A phenylalanine on one of the target's helices, flanked by leucines and basic side chains, is the landmark of this binding site. The target is a Fido domain-containing protein from the Terrabacteria group, possibly a single domain of it, and the binder was a 68-residue minibinder. All structures here were modelled, and all effects on binding were predicted from those models rather than measured.

Target sequence: MTDYKRRPNVAGGRETCAPEDVPREMGRLLSAYEARDEVSFADIVGFHHDLERIHPFQDGNGRVGRLVAFKECLRHGHVPFLIEDSKKAFYYRGLARWESEPGYLLDTCLDSQDSVAALMGAFRIPPLRLAVRRGLRQRDGRVRGPGFHTTPQCAAGIPGVSAAP

Starting binder: MTKEEAEKAVKKLGKALAKMVKDGTISKETAKEYKDKADQVLKDIDDMDSDEYTMEIMEIMLAVAKEQ

Here is the predicted structure of the unmutated complex.
């Protein structure tokens, strides 16, 4: 039950949604995402980008956004992505380029999925719910455009996540 | 993962870190930093839901795997 920001903020030096517009933009984002019956990995990445662009909380947007993406991947049977330090520059560049080159962020997140899958095997982490029942997972890198829709979940499913880098 | 699985994962990580120090892959100081982060997750584990602590442990494990 985190309140929306009351003062302007920035995301990596980029302008974000004005505080007075946040309820409307979050409402639009959540409604579009909830309308989807099937949610692809690309849809989750697109939602993640849109949430980070709005930057709706006064603090903790990065941590909340990544946690929501993690939970949504699990809920929809996808291997989640995790952004380790060596990928952070690519991740932030992908966020910045979303409007002109959405494949940049998508490729970064797909590469992270591969690393996470290898990690699960190497450490024998109990299986996450994977999309094995859905057949082959679609991996199309740059061919796929922005996610078509995104899923609302952040307020309901997020523990009291505080500020995080 | 369950809390028991998280404890096992952190124990396994500690063994991997010790081996990497012996092999010269990382310094003792670097291994301590990773181990301290993982131990802090276990210390705080009752304040997190299972997805949250799973994500944090996996992020540490991924960073350690990258050292190789």
């Amino acid at each position: 039950m985190t309140d929306y920001k009351r003062r302007p903020n920035v995301a990596g030096g980029r302008e974000t949604c004005a505080p007075e517009d946040v309820p409307r933009e979050m409402g639009r984002l959540l409604s579009a995402y909830e309308a989807r019956d099937e949610v692809s990995f690309a849809d989750i990445v697109g939602f993640h980008h849109d949430l980070e662009r709005i930057h709706p909380f006064q603090d903790g947007n990065g941590r909340v956004g990544r946690l929501v993406a993690f939970k949504e991947c699990l809920r929809h049977g996808h291997v989640p992505f995790l952004i380790e330090d060596s990928k952070k520059a690519f991740y932030y560049r992908g966020l910045a380029r979303w409007e002109s080159e959405p494949g940049y962020l998508l490729d970064t997140c797909l590469d992270s999925q591969d690393s996470v899958a290898a990690l699960m095997g190497a450490f024998r982490i109990p299986p996450l719910r994977l999309a094995v029942r859905r057949g082959l997972r679609q991996r199309d890198g740059r061919v796929r455009g922005p996610g078509f829709h995104t899923t609302p979940q952040c307020a309901a499913g997020i523990p009291g996540v505080s500020a995080a880098p | 993962m369950t809390k028991e699985e998280a404890e096992k994962a952190v124990k396994k990580l500690g063994k991997a870190l010790a081996k990497m120090v012996k092999d010269g892959t990382i310094s003792k100081e670097t291994a301590k930093e990773y181990k301290d982060k993982a131990d802090q997750v276990l210390k705080d584990i009752d304040d997190m839901d299972s997805d949250e602590y799973t994500m944090e442990i996996m992020e540490i494990m991924l960073a350690v795997a990258k050292e190789q």

The landmark is target F70. At the start, binder helix 3 lay across it and target L67, L82 and L119, forming salt bridges to target R63 and K71, while helix 1 met target F123 and P126. Every change below is to the binder, and each round was compared with the working design, the best one up to that point.

## Round 1: position 5

E5->Y replaced a helix 1 glutamate that rested against target P126. The change was predicted to be neutral and was not kept. The tyrosine lay on target I125 and P126 and hydrogen-bonded to the backbone of R124, but these extra contacts at the rim apparently counted for little.

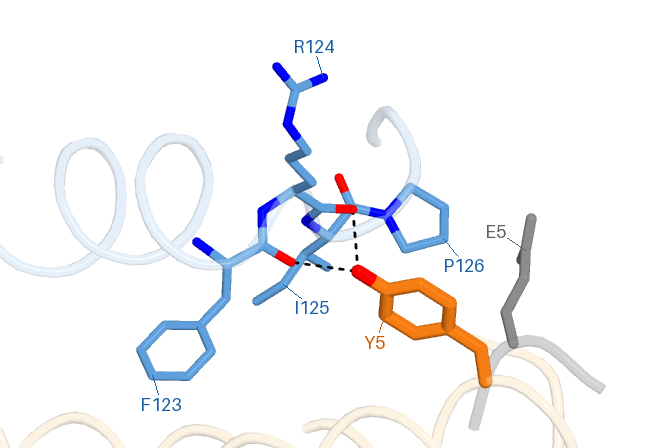
E5->Y beside target R124, I125 and P126, with the old side chain in gray, the new one in orange and target residues in blue. Dashes in these pictures mark polar contacts in a single prediction; the text goes by what most predictions agree on, which may be fewer bonds.

## Round 2: positions 59 and 62

E59->V + L62->K altered two helix 3 residues that touched target L82, with L62 also reaching target E84 and S115. The pair was predicted to be tolerated, and the working design stayed as it was. V59 met target L82 and E84, while K62 left L82, formed a salt bridge with E84 and reached S112 and V116. The new charge pair may have offset lost hydrophobic packing, including that of binder T54 on target F70.

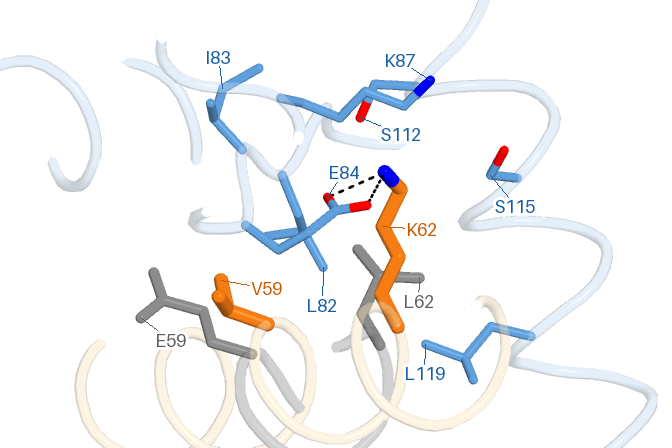
E59->V + L62->K near target L82, E84, S112 and S115.

## Round 3: positions 49 and 56

D49->A + E56->I removed two acids: D49, in the loop before helix 3, paired with target K71, and E56 with target R63. This variant was predicted to bind worse. A49 made no lasting contact and I56 only grazed R63. Uncharged side chains probably suit this basic patch poorly, though either loss could have dominated.

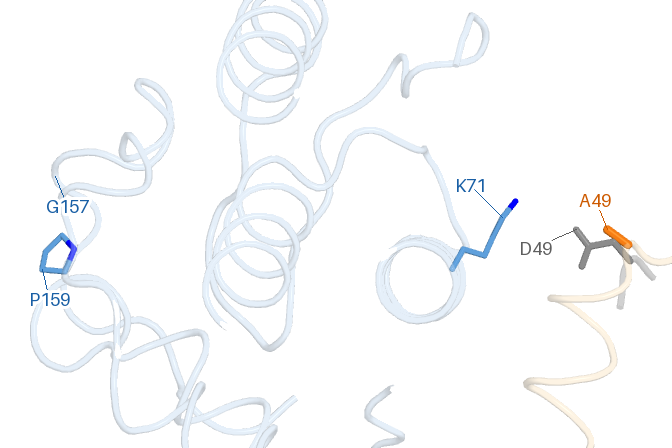
D49->A near target K71.

## Round 4: positions 55 and 61

M55->V + M61->I exchanged two helix 3 methionines, M55 on target L67 and F70, and M61 on target L119, F123 and I125. The result was predicted to be severely damaging. The binder could not be placed reliably, so there were no new contacts to interpret. Valine and isoleucine branch at the beta carbon, which may have cost both reach and helix stability.

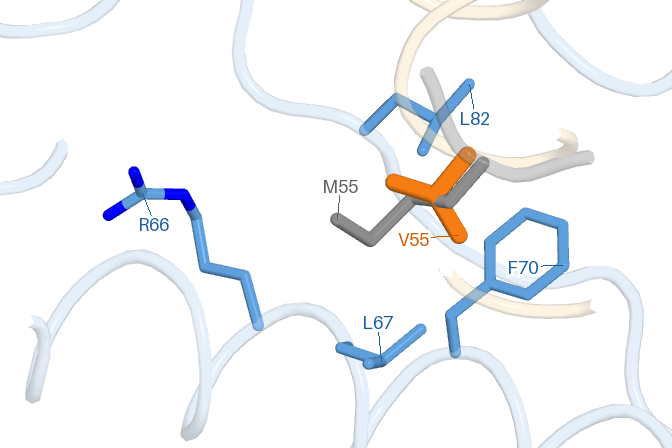
M55->V at target R66, L67, F70 and L82.

## Round 5: positions 12 and 66

K12->R + K66->E changed a lysine hydrogen-bonded to the backbone of target F123 and another that only brushed target E84 and S86. The pair came out ahead in the prediction and became the working design.

R12 kept the backbone bond and also leaned on target R124. Binder E66 hydrogen-bonded to the backbone of target D85 and S86 and to the S86 side chain. A carboxylate is a good acceptor for such groups, which may have outweighed the nearby negative charges of target E84 and D85. Target R66 also gained a salt bridge from binder E59 and packing from binder M55. The two changes share the credit.

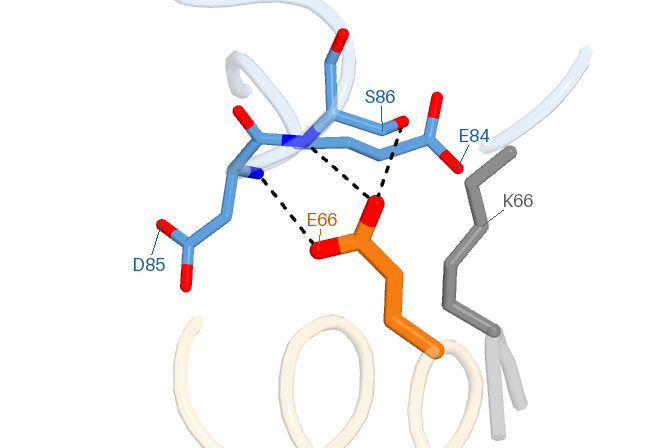
K66->E beside target E84, D85 and S86.

## Round 6: position 51

D51->W put a large aromatic in place of a helix 3 aspartate that lay against target F70 and formed a salt bridge with target K71. It was far inferior by the score. The binder shifted, and W51 met target K71, L74, L128, R129 and L130. Binder D49 lost its bridge to K71, and binder T54 came off F70. The ring probably found its new surface only by disturbing the charge pairs and packing around it.

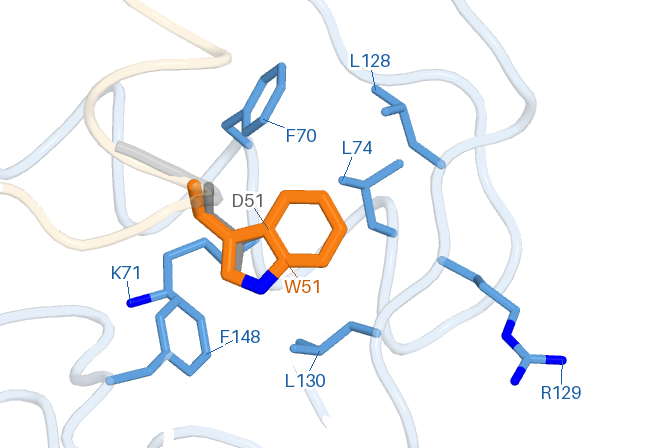
D51->W near target F70, K71, L74 and L128 to L130, with the old binder laid onto the new pose.

## Round 7: positions 52 and 59

E52->I + E59->Q neutralized two glutamates. E52 had paired with target R63 and touched L67, and E59 had paired with target R66 and touched L82. The combination was predicted to be deleterious. I52 retained only L67, Q59 scarcely reached target L82 and I83, and binder D51 came off target F70. The likely cost was leaving the arginines without these acidic partners.

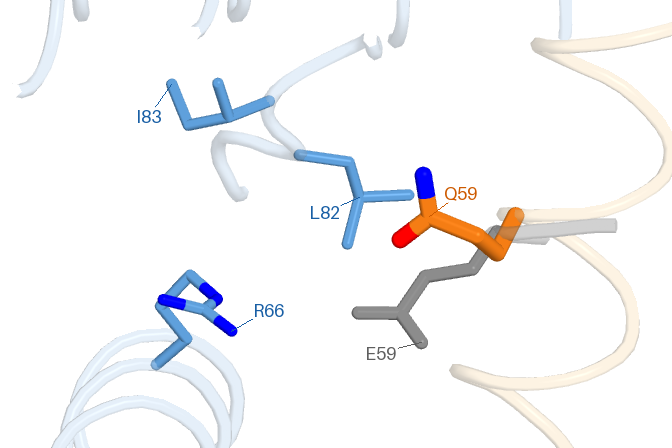
E59->Q near target R66, L82 and I83.

## Round 8: positions 12 and 55

R12->K + M55->I restored the original lysine where arginine had contacted target F123 and R124, and replaced the methionine lying on target R66, L67 and F70. The variant fell far behind in the prediction. No trustworthy binding arrangement emerged. Since the starting design had docked with K12, suspicion falls mainly on the shorter, branched side chain at 55.

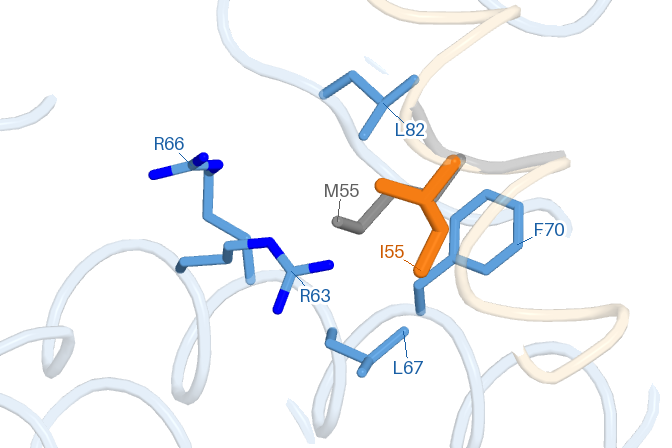
M55->I at target R66, L67 and F70, with the variant laid onto the earlier design's pose.

## Round 9: positions 61 and 65

M61->L + A65->K changed the methionine on target L119 and F123, along with an alanine that had no consistent target contact. The pair was predicted to be beneficial and was carried forward. L61 held the same partners, and K65 added packing on L119. Leucine favors helices and is less flexible than methionine, while lysine's long hydrocarbon stem can cover an exposed hydrophobic residue. Either or both could explain the gain.

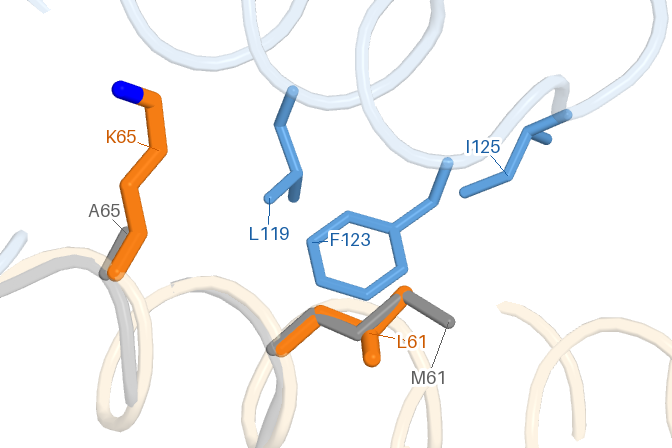
M61->L + A65->K by target L119, F123 and I125, with the old binder laid onto the new pose.

## Round 10: positions 5 and 66

E5->N + E66->D shortened the residue on target P126 and the acid bonded to target D85 and S86. The prediction was essentially unchanged, and neither change was adopted. N5 still touched P126. D66 lost the backbone bond to D85 but kept the bonds to S86, suggesting that a shorter acid can do much the same job. Elsewhere, contacts with target L128 and R129 appeared, while binder M58 left target L82.

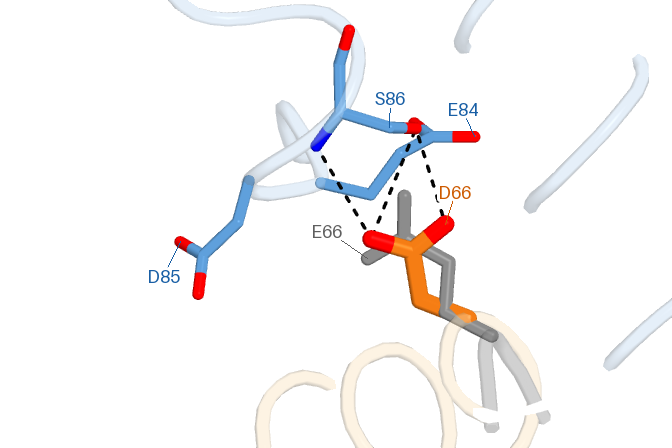
E66->D beside target E84, D85 and S86.

## Round 11: positions 58 and 66

M58->W + E66->K enlarged the central methionine, which touched target F70, L82, L119 and M120, and reversed the charge of the residue bonded to target D85 and S86. Predicted binding was worse. W58 kept F70 and M120 but traded L82 and L119 for target P80, V116 and I125. Binder K66 paired with target E84 and gave up the hydrogen bonds to D85 and S86, and binder E59 lost its bridge to target R66. That contact with R66 had appeared along with the glutamate in round 5, so the reversal may be responsible, though the bulky ring may also have contributed.

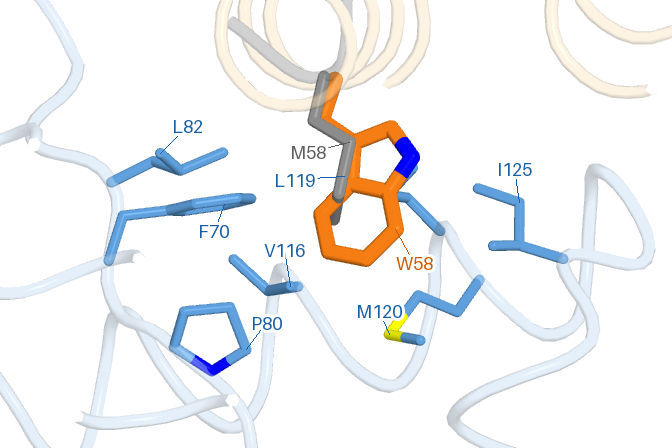
M58->W among target F70, P80, L82, V116, L119, M120 and I125.

## Round 12: positions 52 and 59

E52->D + E59->I shortened the acid paired with target R63 and removed the one paired with target R66. The pair was predicted to be strongly deleterious. D52 made only glancing contact with target L67 and K71, and I59 kept just L82. Binder M55 moved from R66 toward L82, and binder D51 left target F70. Aspartate appeared too short to reach R63, although the contacts do not explain why this pair fared worse than that of round 7.

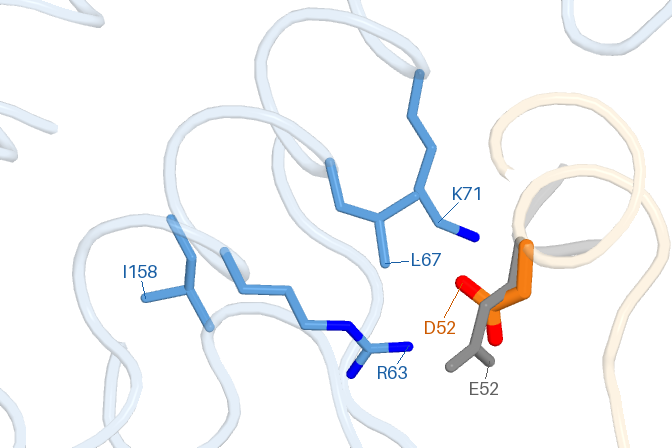
E52->D near target R63, L67 and K71.

## Round 13: positions 12 and 59

R12->V + E59->M put hydrophobic residues in place of the arginine on target F123 and R124 and the glutamate paired with target R66. This design was inferior by the score. V12 touched F123 without the backbone hydrogen bond, and M59 lay on target L82 and I83 with no salt bridge. Nonpolar contact seemingly did not repay the lost polar interactions. Valine at 59 had been tolerated in round 2, but the bridge to R66 had not yet formed then.

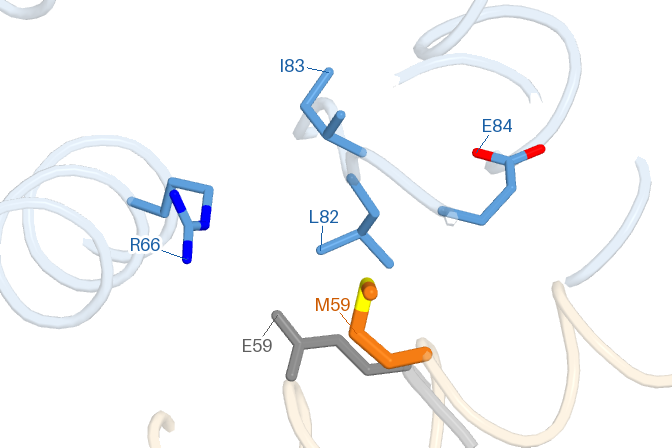
E59->M near target R66, L82 and I83.

## Round 14: positions 5 and 55

E5->I + M55->R changed the rim residue on target P126 and the methionine on target R66, L67 and F70. The variant came out behind in the prediction. I5 touched target I125 and P126. R55 still reached L67 and F70 but brought a positive charge close to target R66, and binder E52 lost its bridge to target R63. Position 5 had accepted other residues, so charge repulsion at 55 is the likelier cause.

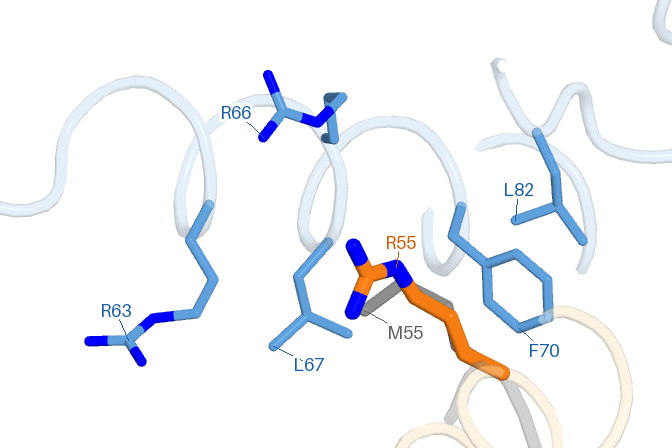
M55->R among target R63, R66, L67 and F70.

## Round 15: positions 12 and 55

R12->K + M55->V again changed the arginine on target F123 and R124 and the methionine spanning target R66, L67 and F70. The design was predicted to bind much worse. K12 touched F123 without a hydrogen bond, and V55 reached only F70. Together with rounds 4 and 8, this suggests that beta-branched residues cannot cover the surface that methionine does, although position 55 was never changed alone.

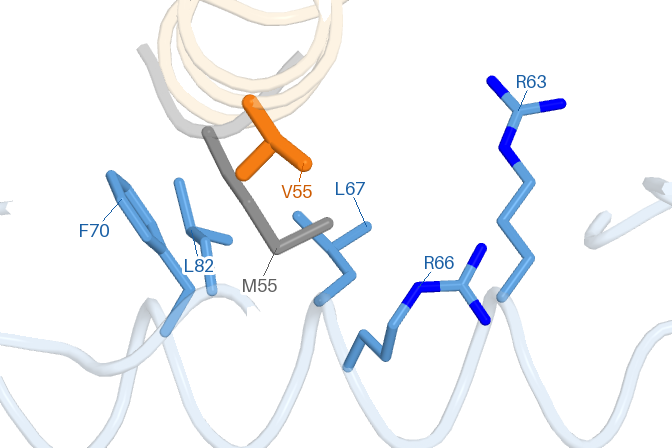
M55->V at target R66, L67 and F70.

## Round 16: position 9

A9->L enlarged a helix 1 alanine that had hardly reached target F123. The change was predicted to be advantageous and joined the working design. L9 packed against target F123 and I125, probably filling space that alanine had left open. Binder R12 gave up packing on F123 but added a hydrogen bond to the backbone of target R124. Further away, binder D51 paired with target R129 and binder T54 met target L128.

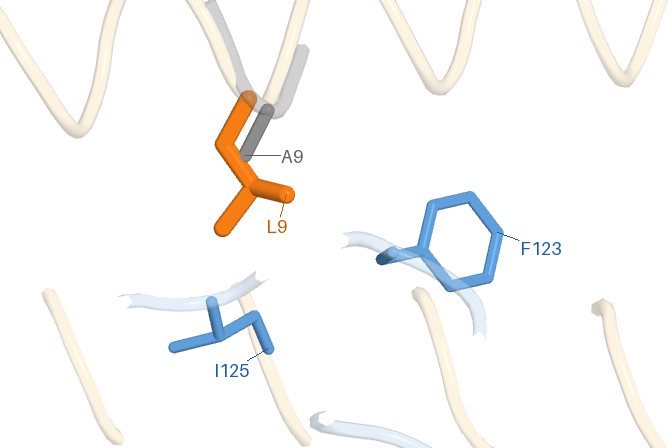
A9->L against target F123 and I125.

## Round 17: position 65

K65->R replaced the lysine lying on target L119. It was predicted to be neutral, so the lysine stayed. R65 covered L119 and also target A118, and binder L13 touched target F123. Either long side chain seems able to supply the packing here.

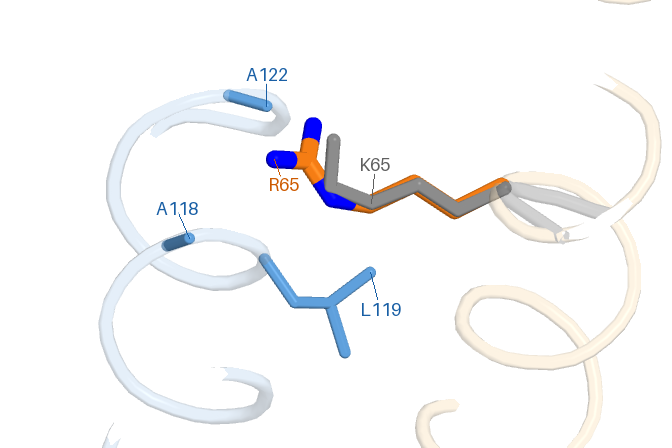
K65->R beside target A118 and L119.

## What the target wants

The best design came from round 16 and carried A9->L + K12->R + M61->L + A65->K + K66->E. It was predicted to bind far better than the start, and its interface was modelled with confidence.

Final binder: MTKEEAEKLVKRLGKALAKMVKDGTISKETAKEYKDKADQVLKDIDDMDSDEYTMEIMEILLAVKEEQ

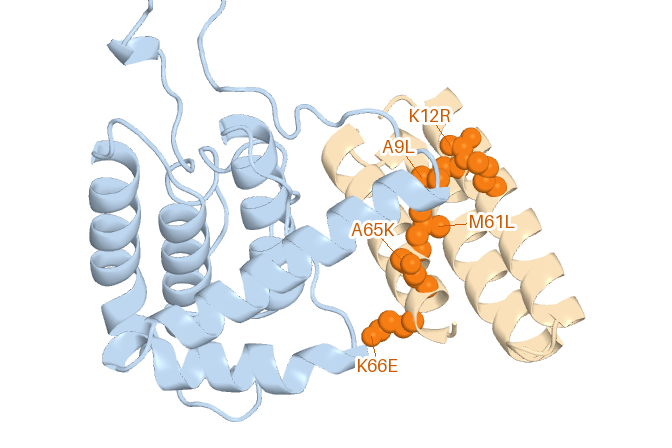
The final complex, with the target in pale blue, the binder in pale orange and side chains that differ from the start as orange spheres.

The predictions favor a hydrophobic center on binder helix 3, with flexible methionines at 55 and 58 over target F70 and leucines at 61 and 62 against target L119, F123 and L82. Helix 1 extends this surface with leucine at 9 on target F123 and I125, the only gain traced to a single change. Arginine at binder 12 suits the backbone of target F123 and R124, and lysine or arginine at binder 65 covers target L119.

Around that center, the predictions favor acids on the binder: D49 and D51 for target K71, with D51 also reaching R129, E52 and E56 for target R63, and E59 for target R66. Binder position 66 takes glutamate or aspartate, which hydrogen-bonds to target S86. Binder position 5 appears permissive.

The predictions argue against beta-branched or positive residues at binder 55, tryptophan at 51, shortening E52, and stripping the acids that face the basic patch. They also disfavor tryptophan at 58 combined with lysine at 66. Most of these warnings rest on paired changes, so the role of each single residue remains an inference.